Biochemist: The target is an ACB domain-containing protein from Ecdysozoa: MGSAVEEAFEKSAADVRNLKSRPTDSELLEVYGLYKQATVGDNNEDAPRFLEFKAKSKWSAWKSYEGISKEEAMQKYTEKVQELVKKYGLT
The starting binder is a nanobody: QVQLVESGGGLVQAGGSLRLSCAASGFTIRLFVMYWYRQAPGKEREWVAAIVGATGETEYADSVKGRFTISRDNAKNTVYLQMNSLKPEDTAVYYCYVAAYNEYWGQGTQVTVSA

In silico complex, binder last:
């Protein structure tokens, strides 16, 4: 893992933990889904039960990126985190 | 701000149909699982149906299977509940609901089914 894309991705993963304010649920789910797609790839896990709301929502957010390559997911993740840094600031 | 606004409720005779809408704002429903609940007078709020925004996968409570259909339009950020073969027992306030890290409820829309 030494590519410019991978290095930007890893920096963004660190930055998102240091935002001055908590992002919205939509922003958190988008970041979560892209992170999983970038690091694991397509979501092949069994779906949680519908009434396990948090688990189901996270599973669904990850599933929504099915088919996007790991490299493309890294790029999208980096772009999204940069937006959040502009919006919320870093500590 | 997250808002859920239900509409489409009303008075209908048994055997009739209604279509409810839930317009969402402040988030994209594509990333979420969206739910319908209902609450009849004197009863606890109960789950009715759910849909995965990304995939369109659905699930229904046994009491409504075959009669109700949940759907969504991600471009309009709206969830629907098509209710067919309505029974007096379906009389309730219907709520749109979303939960992930936090939970959000709409204000509800009244459905009244007369015998």
């Amino acid at each position: 893992m030494g590519s410019a894309v991978e290095e930007a991705f890893e920096k963004s993963a660190a930055d998102v933990r240091n935002l001055k304010s908590r992002p919205t649920d939509s922003e958190l789910l988008e970041v979560y889904g892209l992170y999983k797609q970038a690091t694991v790839g397509d979501n092949n896990e069994d779906a949680p039960r519908f009434l396990e709301f948090k688990a189901k929502s996270k599973w669904s957010a990850w599933k929504s990126y099915e088919g996007i390559s790991k490299e493309e997911a890294m790029q999208k993740y980096t772009e999204k985190v940069q937006e959040l840094v502009k919006k919320y600031g870093l500590t | 701000q997250v808002q859920l606004v239900e509409s489409g409720g009303g008075l209908v005779q048994a055997g009739g149909s209604l279509r409810l809408s839930c317009a969402a704002s402040g988030f994209t429903i594509r990333l979420f699982v969206m739910y319908w609940y209902r609450q009849a007078p004197g009863k606890e709020r109960e789950w009715v149906a759910a849909i995965v925004g990304a995939t369109g996968e659905t699930e229904y409570a046994d009491s409504v299977k075959g009669r109700f259909t949940i759907s969504r339009d991600n471009a309009k950020n709206t969830v629907y509940l098509q209710m067919n073969s309505l029974k007096p027992e379906d009389t309730a306030v219907y709520y749109c609901y979303v939960a992930a890290y936090n939970e959000y409820w709409g204000q509800g829309t009244q459905v009244t089914v007369s015998a």
How does it sit?

Structural biologist: The structures and binding changes here are all predicted, not measured. With each chain numbered sequentially, the binder's CDR1, CDR2 and CDR3 surround target Phe50 and Phe53. CDR3 also reaches the target helix bearing Asp25 and Leu29.

Biochemist: The first step is Val33Ile, Ala99Asp and Asn102His. Val33 contacts target Phe50 and Lys56, Ala99 meets Phe53 and Ser57, and Asn102 hydrogen-bonds to Asp25. Better or worse?

Structural biologist: Predicted binding is far worse, with no reliable pose. A carboxylate beside target Phe53 may be costly to bury.

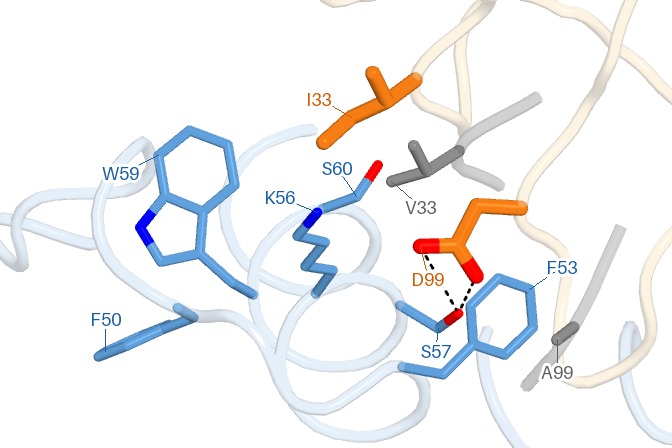
Val33Ile and Ala99Asp near target Phe50, Phe53 and Lys56, with old side chains gray, new ones orange and target residues blue. Each close-up shows one of several predicted models, with close polar atoms joined by dashes; only those that persist from model to model count as bonds in the text.

Biochemist: Do Phe27Ala, Arg30His and Ala99Val improve binding? Phe27 grazes target Ser26, Arg30 brushes Ser64 and Tyr65, and Ala99 rests on Phe53.

Structural biologist: Yes, greatly, in the prediction, making this the current lead. His30 packs against target Ser64 and hydrogen-bonds to its backbone, and binder Glu57 gains a salt bridge to target Lys56. Val99 may cover target Phe53 more fully, though credit is shared.

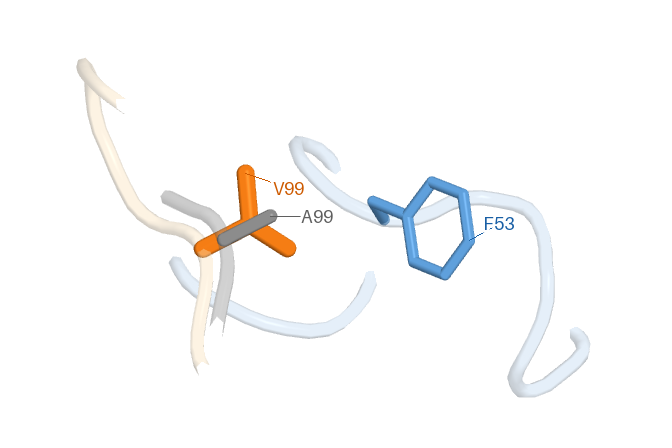
Ala99Val beside target Phe53.

Biochemist: Your verdict on reverting with Ala27Phe and His30Arg? Ala27 skims target Ser26, and His30 holds Ser64.

Structural biologist: A predicted hindrance. Arg30 keeps the hydrogen bond but not the packing, and binder Tyr104 stops packing on target Asp25. At least one of Ala27 and His30 evidently contributes, so both stay.

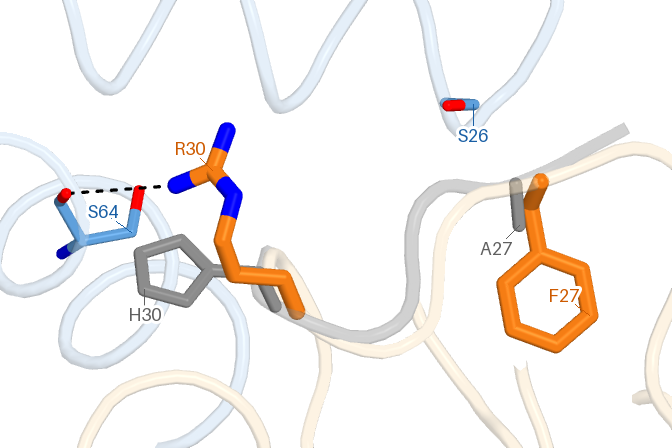
His30Arg and Ala27Phe near target Ser64 and Ser26.

Biochemist: Gly26 grazes target Ser26, while Tyr104 hydrogen-bonds to Asp25. Would Gly26Tyr with Tyr104Ile bind better or worse?

Structural biologist: Better, as modelled, and this becomes the current lead. Both new residues only brush the target, but binder Gln1 now packs against and hydrogen-bonds to target Asp25. Removing the ring at 104 may give it room.

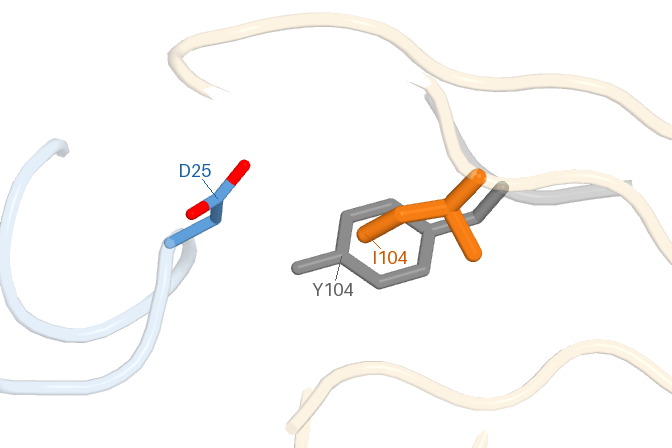
Tyr104Ile beside target Asp25.

Biochemist: Do Phe32Val, Tyr35Lys and Ile104Asn help? Phe32 lies on target Ser26 and Leu29, and Ile104 skims Asp25. Tyr35 contacts Phe50 and Phe53, hydrogen-bonding to Phe50's backbone.

Structural biologist: No, predicted binding falls sharply, and no dependable pose emerges. Losing two rings and putting a charge among the target's phenylalanines probably undermines the hydrophobic packing.

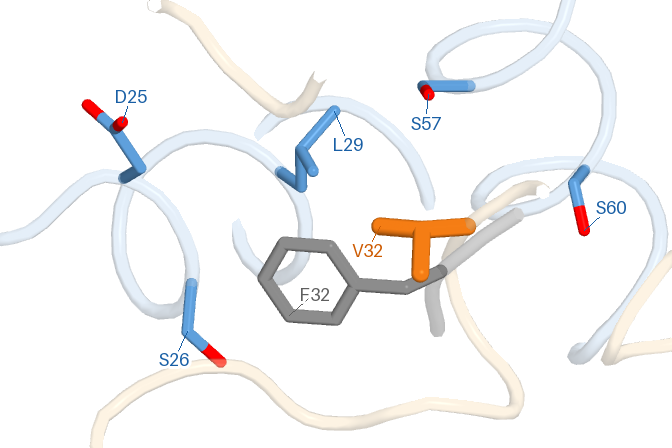
Phe32Val near target Ser26 and Leu29.

Biochemist: Help or hindrance: Tyr35Phe, Ile51Val and Val99Ser? Tyr35 and Val99 both contact target Phe53, and Ile51 grazes Phe50.

Structural biologist: A large predicted hindrance. Phe35 cannot hydrogen-bond to target Phe50, and Ser99 keeps its backbone bond to Ser57 but leaves Phe53. Binder residues 33, 35, 50 and 52 all lose Phe50, suggesting that this whole patch loosens.

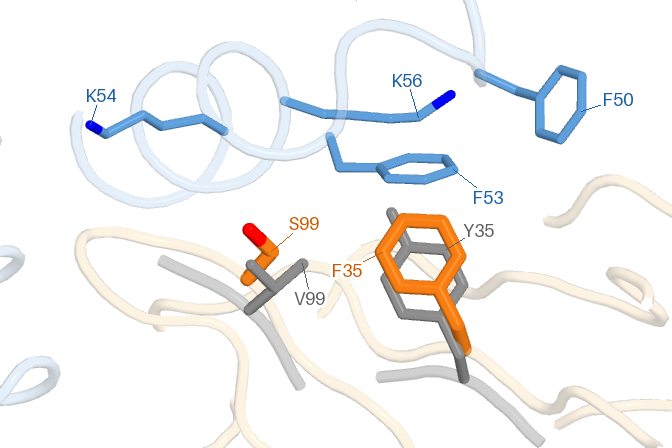
Tyr35Phe and Val99Ser near target Phe50 and Phe53.

Biochemist: How do Val33Pro, Ile51His and Tyr101Trp compare with the current lead? Val33 and Ile51 touch target Phe50, the latter faintly. Tyr101 contacts Asp25, Leu28 and Leu29.

Structural biologist: Far worse, by prediction. Trp101 keeps those contacts and adds target Lys58, but Pro33 trades Phe50 for Ser57 and Ser60, and binder Tyr35 loses its hydrogen bond. Disturbance around target Phe50 seems the likelier cause.

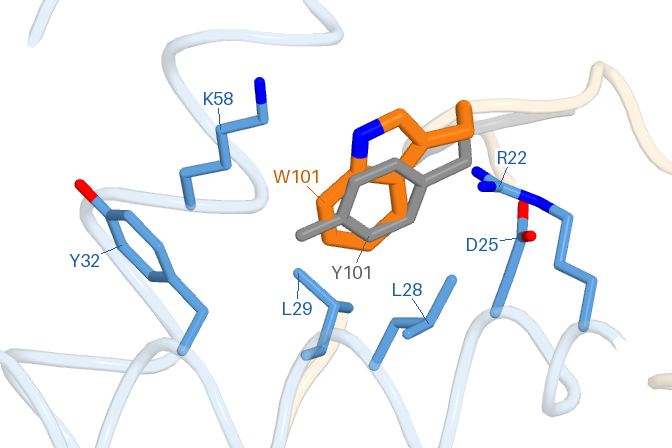
Tyr101Trp near target Asp25, Leu28, Leu29 and Lys58.

Biochemist: Leu31 sits against target Glu30 and Tyr65, and Val99 against Phe53. Do Leu31Phe and Val99Ile improve binding?

Structural biologist: No, computed binding is worse. Phe31 adds target Ser64 and Ile99 keeps valine's contacts, so the contacts don't explain it. Extra bulk may fit poorly.

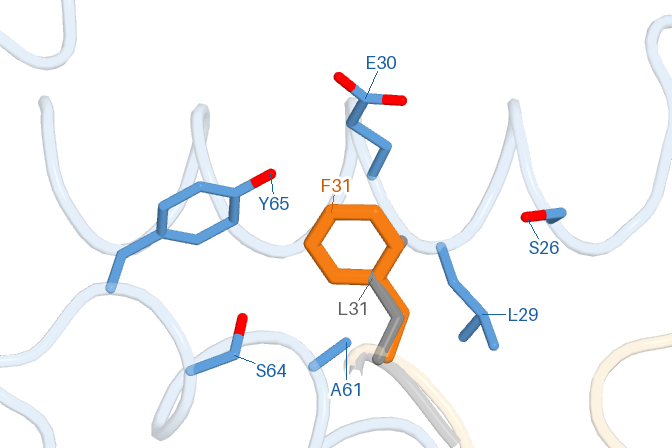
Leu31Phe near target Glu30, Ser64 and Tyr65.

Biochemist: Your verdict on Tyr26Phe and Tyr35Arg? Tyr26 brushes target Thr24 and Ser26, while Tyr35 engages Phe50 and Phe53.

Structural biologist: A major hindrance in the model. Phe26 packs on target Ser26, but Arg35 retains only Phe53, and binder Gln1 lets go of Asp25. A flexible, charged side chain probably replaces tyrosine poorly on this aromatic surface.

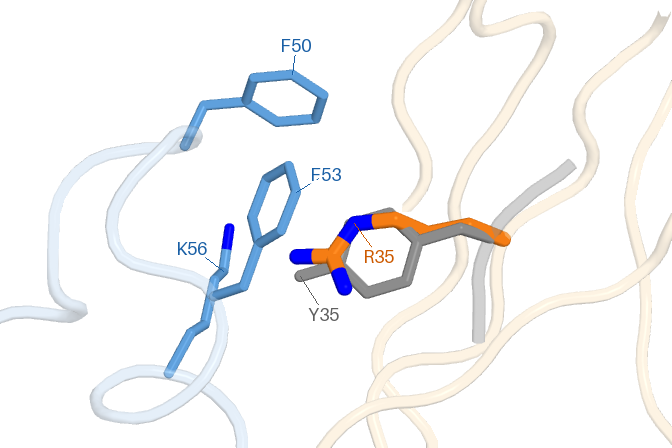
Tyr35Arg near target Phe50, Phe53 and Lys56.

Biochemist: Ala50 touches target Phe50, and Asn102 bonds to Asp25 through backbone and side chain. Better or worse with Ala50Tyr and Asn102Tyr?

Structural biologist: Much worse, the prediction says, with no trustworthy placement. Either ring could crowd a close contact, and asparagine's compact hydrogen-bonding group is gone.

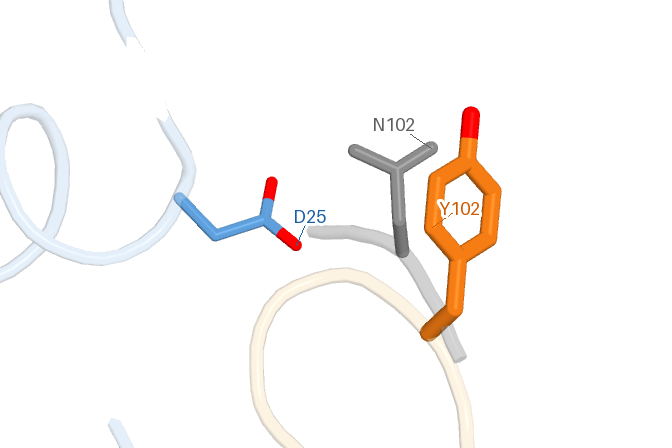
Asn102Tyr beside target Asp25.

Biochemist: Do Phe32Tyr and Tyr35Phe help? Phe32 covers target Ser26 and Leu29, and Tyr35 hydrogen-bonds to Phe50's backbone.

Structural biologist: No, expected binding drops steeply. Tyr32 gains a hydrogen bond to target Ser26's backbone. Phe35 still touches both target rings but lacks its bond, and binder Val33, Ala50 and Val52 again lose target Phe50. The Tyr35 hydroxyl may help position that patch.

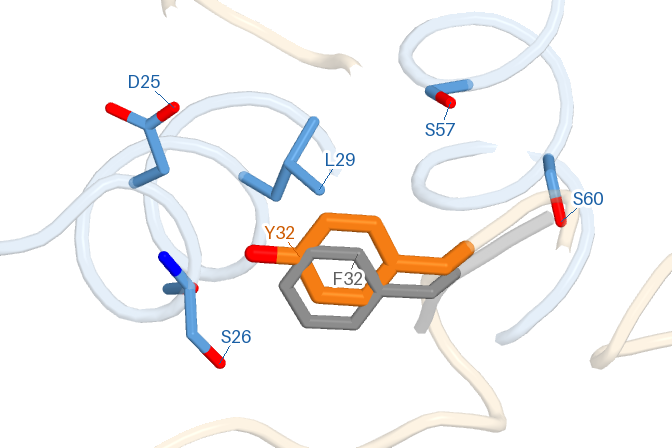
Phe32Tyr near target Ser26 and Leu29.

Biochemist: Help or hindrance: His30Lys, Phe32Tyr and Ala54Gly? His30 and Ala54 contact target Ser64, and Phe32 contacts Ser26 and Leu29.

Structural biologist: A severe predicted hindrance, without a credible pose. Both contacts with target Ser64 may weaken, although Tyr32 also appeared in the previous setback.

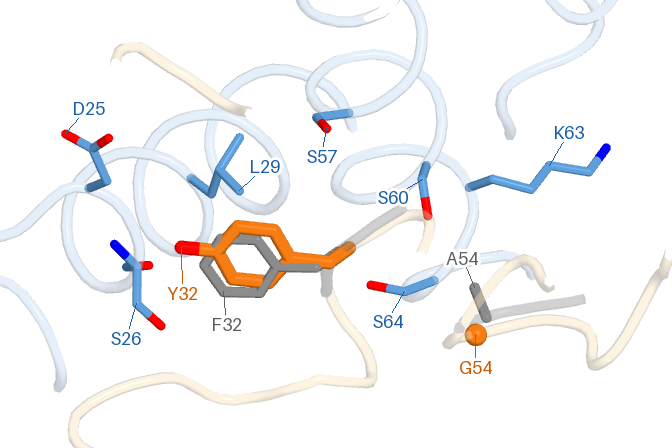
Phe32Tyr and Ala54Gly near target Ser26, Leu29 and Ser64.

Biochemist: Would His30Leu, Leu31Ile and Tyr35Lys bind better or worse? The old residues meet target Ser64, Glu30 and Tyr65, and Phe50 and Phe53, respectively.

Structural biologist: Far worse, as computed, and the pose is uncertain. Both Lys35 variants behave this way, which suggests an unwelcome charge, though neither isolates it.

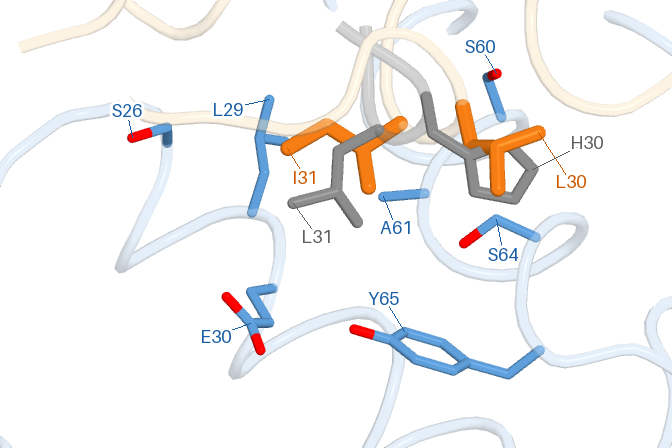
Leu31Ile and His30Leu near target Glu30, Ser64 and Tyr65.

Biochemist: Do Leu31Tyr and Val52Gln improve things? Leu31 adjoins target Glu30 and Tyr65, and Val52 lies against Phe50.

Structural biologist: No, predicted binding is much poorer, with no convincing pose. Glutamine puts a polar group by the target's ring, and tyrosine may be too large at 31.

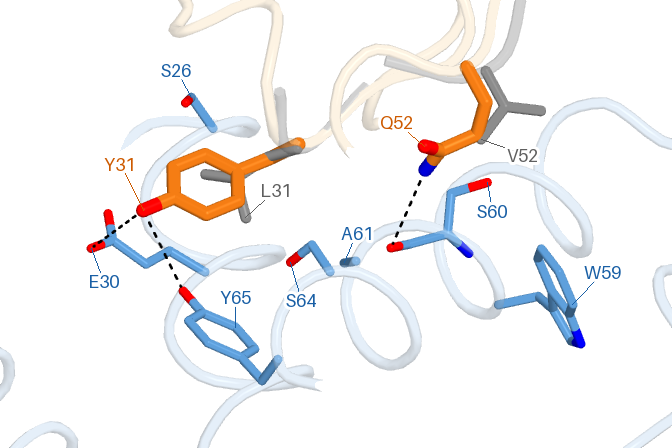
Leu31Tyr and Val52Gln near target Glu30, Ser60, Ser64 and Tyr65.

Biochemist: Your verdict on Thr28Glu and Ile104Tyr? Thr28's backbone hydrogen-bonds to target Ser26, and Ile104 grazes Asp25.

Structural biologist: A hindrance, as modelled. Glu28 keeps that bond but approaches target Glu30, probably causing repulsion. Tyr104 regains target Asp25 while binder Gln1 loses it, consistent with competition between them.

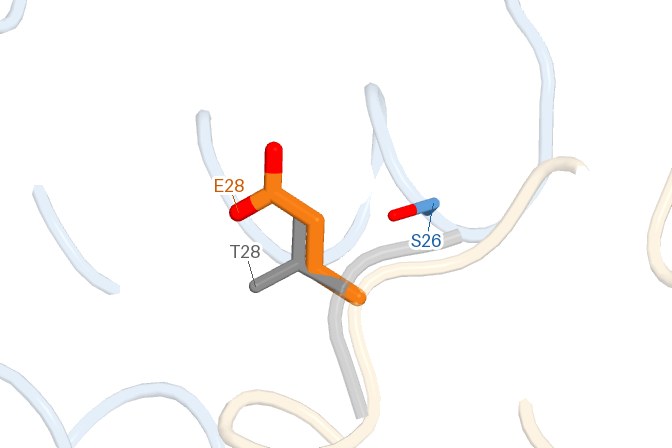
Thr28Glu beside target Ser26.

Biochemist: Phe32 and Tyr101 share target Leu29, and Tyr101 also meets Asp25 and Leu28. Better or worse with Phe32Pro and Tyr101Phe?

Structural biologist: Predicted to be far worse, with no settled pose. Proline removes a ring and may distort CDR1, but the two effects can't be separated.

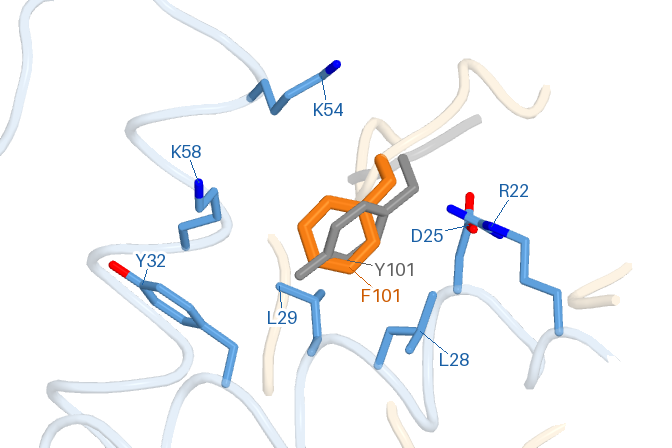
Tyr101Phe near target Asp25, Leu28 and Leu29.

Biochemist: Do Leu31Asn and Phe32Asp help? Leu31 contacts target Glu30 and Tyr65, and Phe32 contacts Ser26 and Leu29.

Structural biologist: No, computed binding is far weaker, and the placement is unreliable. Two hydrophobic contacts turn polar, and the new negative charge may suit this acidic helix poorly.

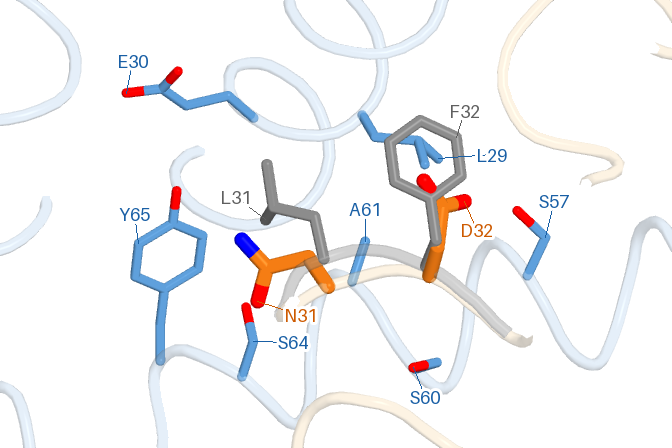
Leu31Asn and Phe32Asp, laid onto the earlier design's pose, near target Leu29, Glu30 and Tyr65.

Biochemist: Help or hindrance: Leu31Phe with Tyr101Phe? Leu31 meets target Glu30 and Tyr65, and Tyr101 meets Asp25, Leu28 and Leu29.

Structural biologist: A large predicted hindrance. Those contacts all persist, and Phe101 adds target Lys58, so they offer no explanation. Bulk at 31 or the missing hydroxyl could matter.

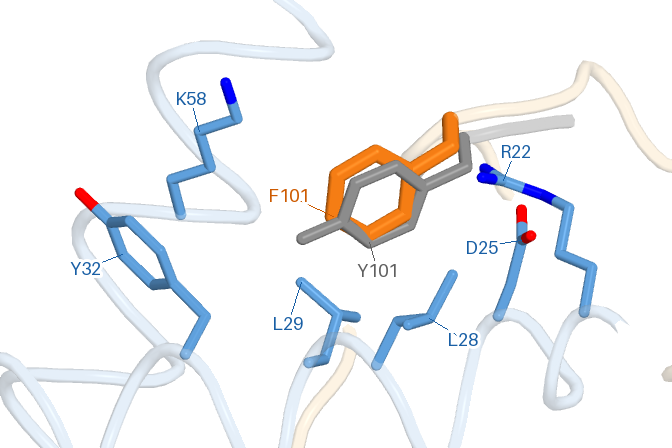
Tyr101Phe near target Asp25, Leu28, Leu29 and Lys58.

Biochemist: Which design is best overall?

Structural biologist: The one from the fourth step, carrying Gly26Tyr, Phe27Ala, Arg30His, Ala99Val and Tyr104Ile. It has a confidently modelled interface and is predicted to bind far better than the start: QVQLVESGGGLVQAGGSLRLSCAASYATIHLFVMYWYRQAPGKEREWVAAIVGATGETEYADSVKGRFTISRDNAKNTVYLQMNSLKPEDTAVYYCYVVAYNEIWGQGTQVTVSA

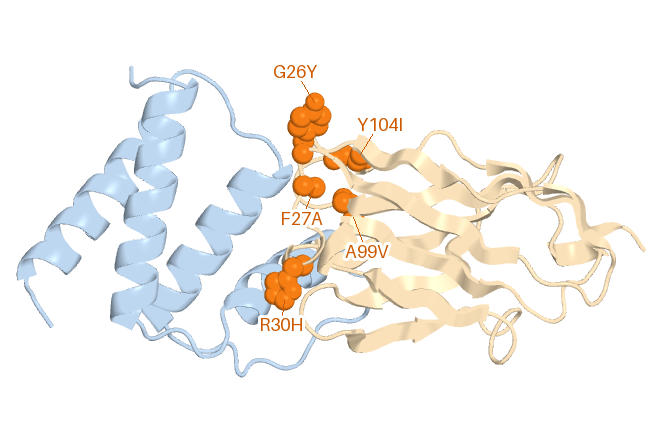
The final complex, with the target pale blue, the binder pale orange and the side chains that differ from the start as orange spheres.

Biochemist: What does this target want from a binder?

Structural biologist: The predictions favor a snug, largely hydrophobic surface around target Phe50 and Phe53. It comes from binder Val33, Ala50, Val52, Tyr97 and Val99, with Tyr35 adding a ring and a hydrogen bond. On the target's Asp25 to Glu30 stretch, they favor leucine at binder position 31, phenylalanine at 32 and tyrosine at 101. Binder Asn102 and Gln1 supply hydrogen bonds to target Asp25, apparently helped by isoleucine at 104, while binder His30 meets target Ser64 and binder Glu57 pairs with target Lys56.

They disfavor charges at 35 or 99, acidic groups near target Glu30, rings at 31, prolines at 32 or 33, and losing the hydroxyl at 35 or 101. Since every step combines substitutions, these preferences for individual positions remain inferences.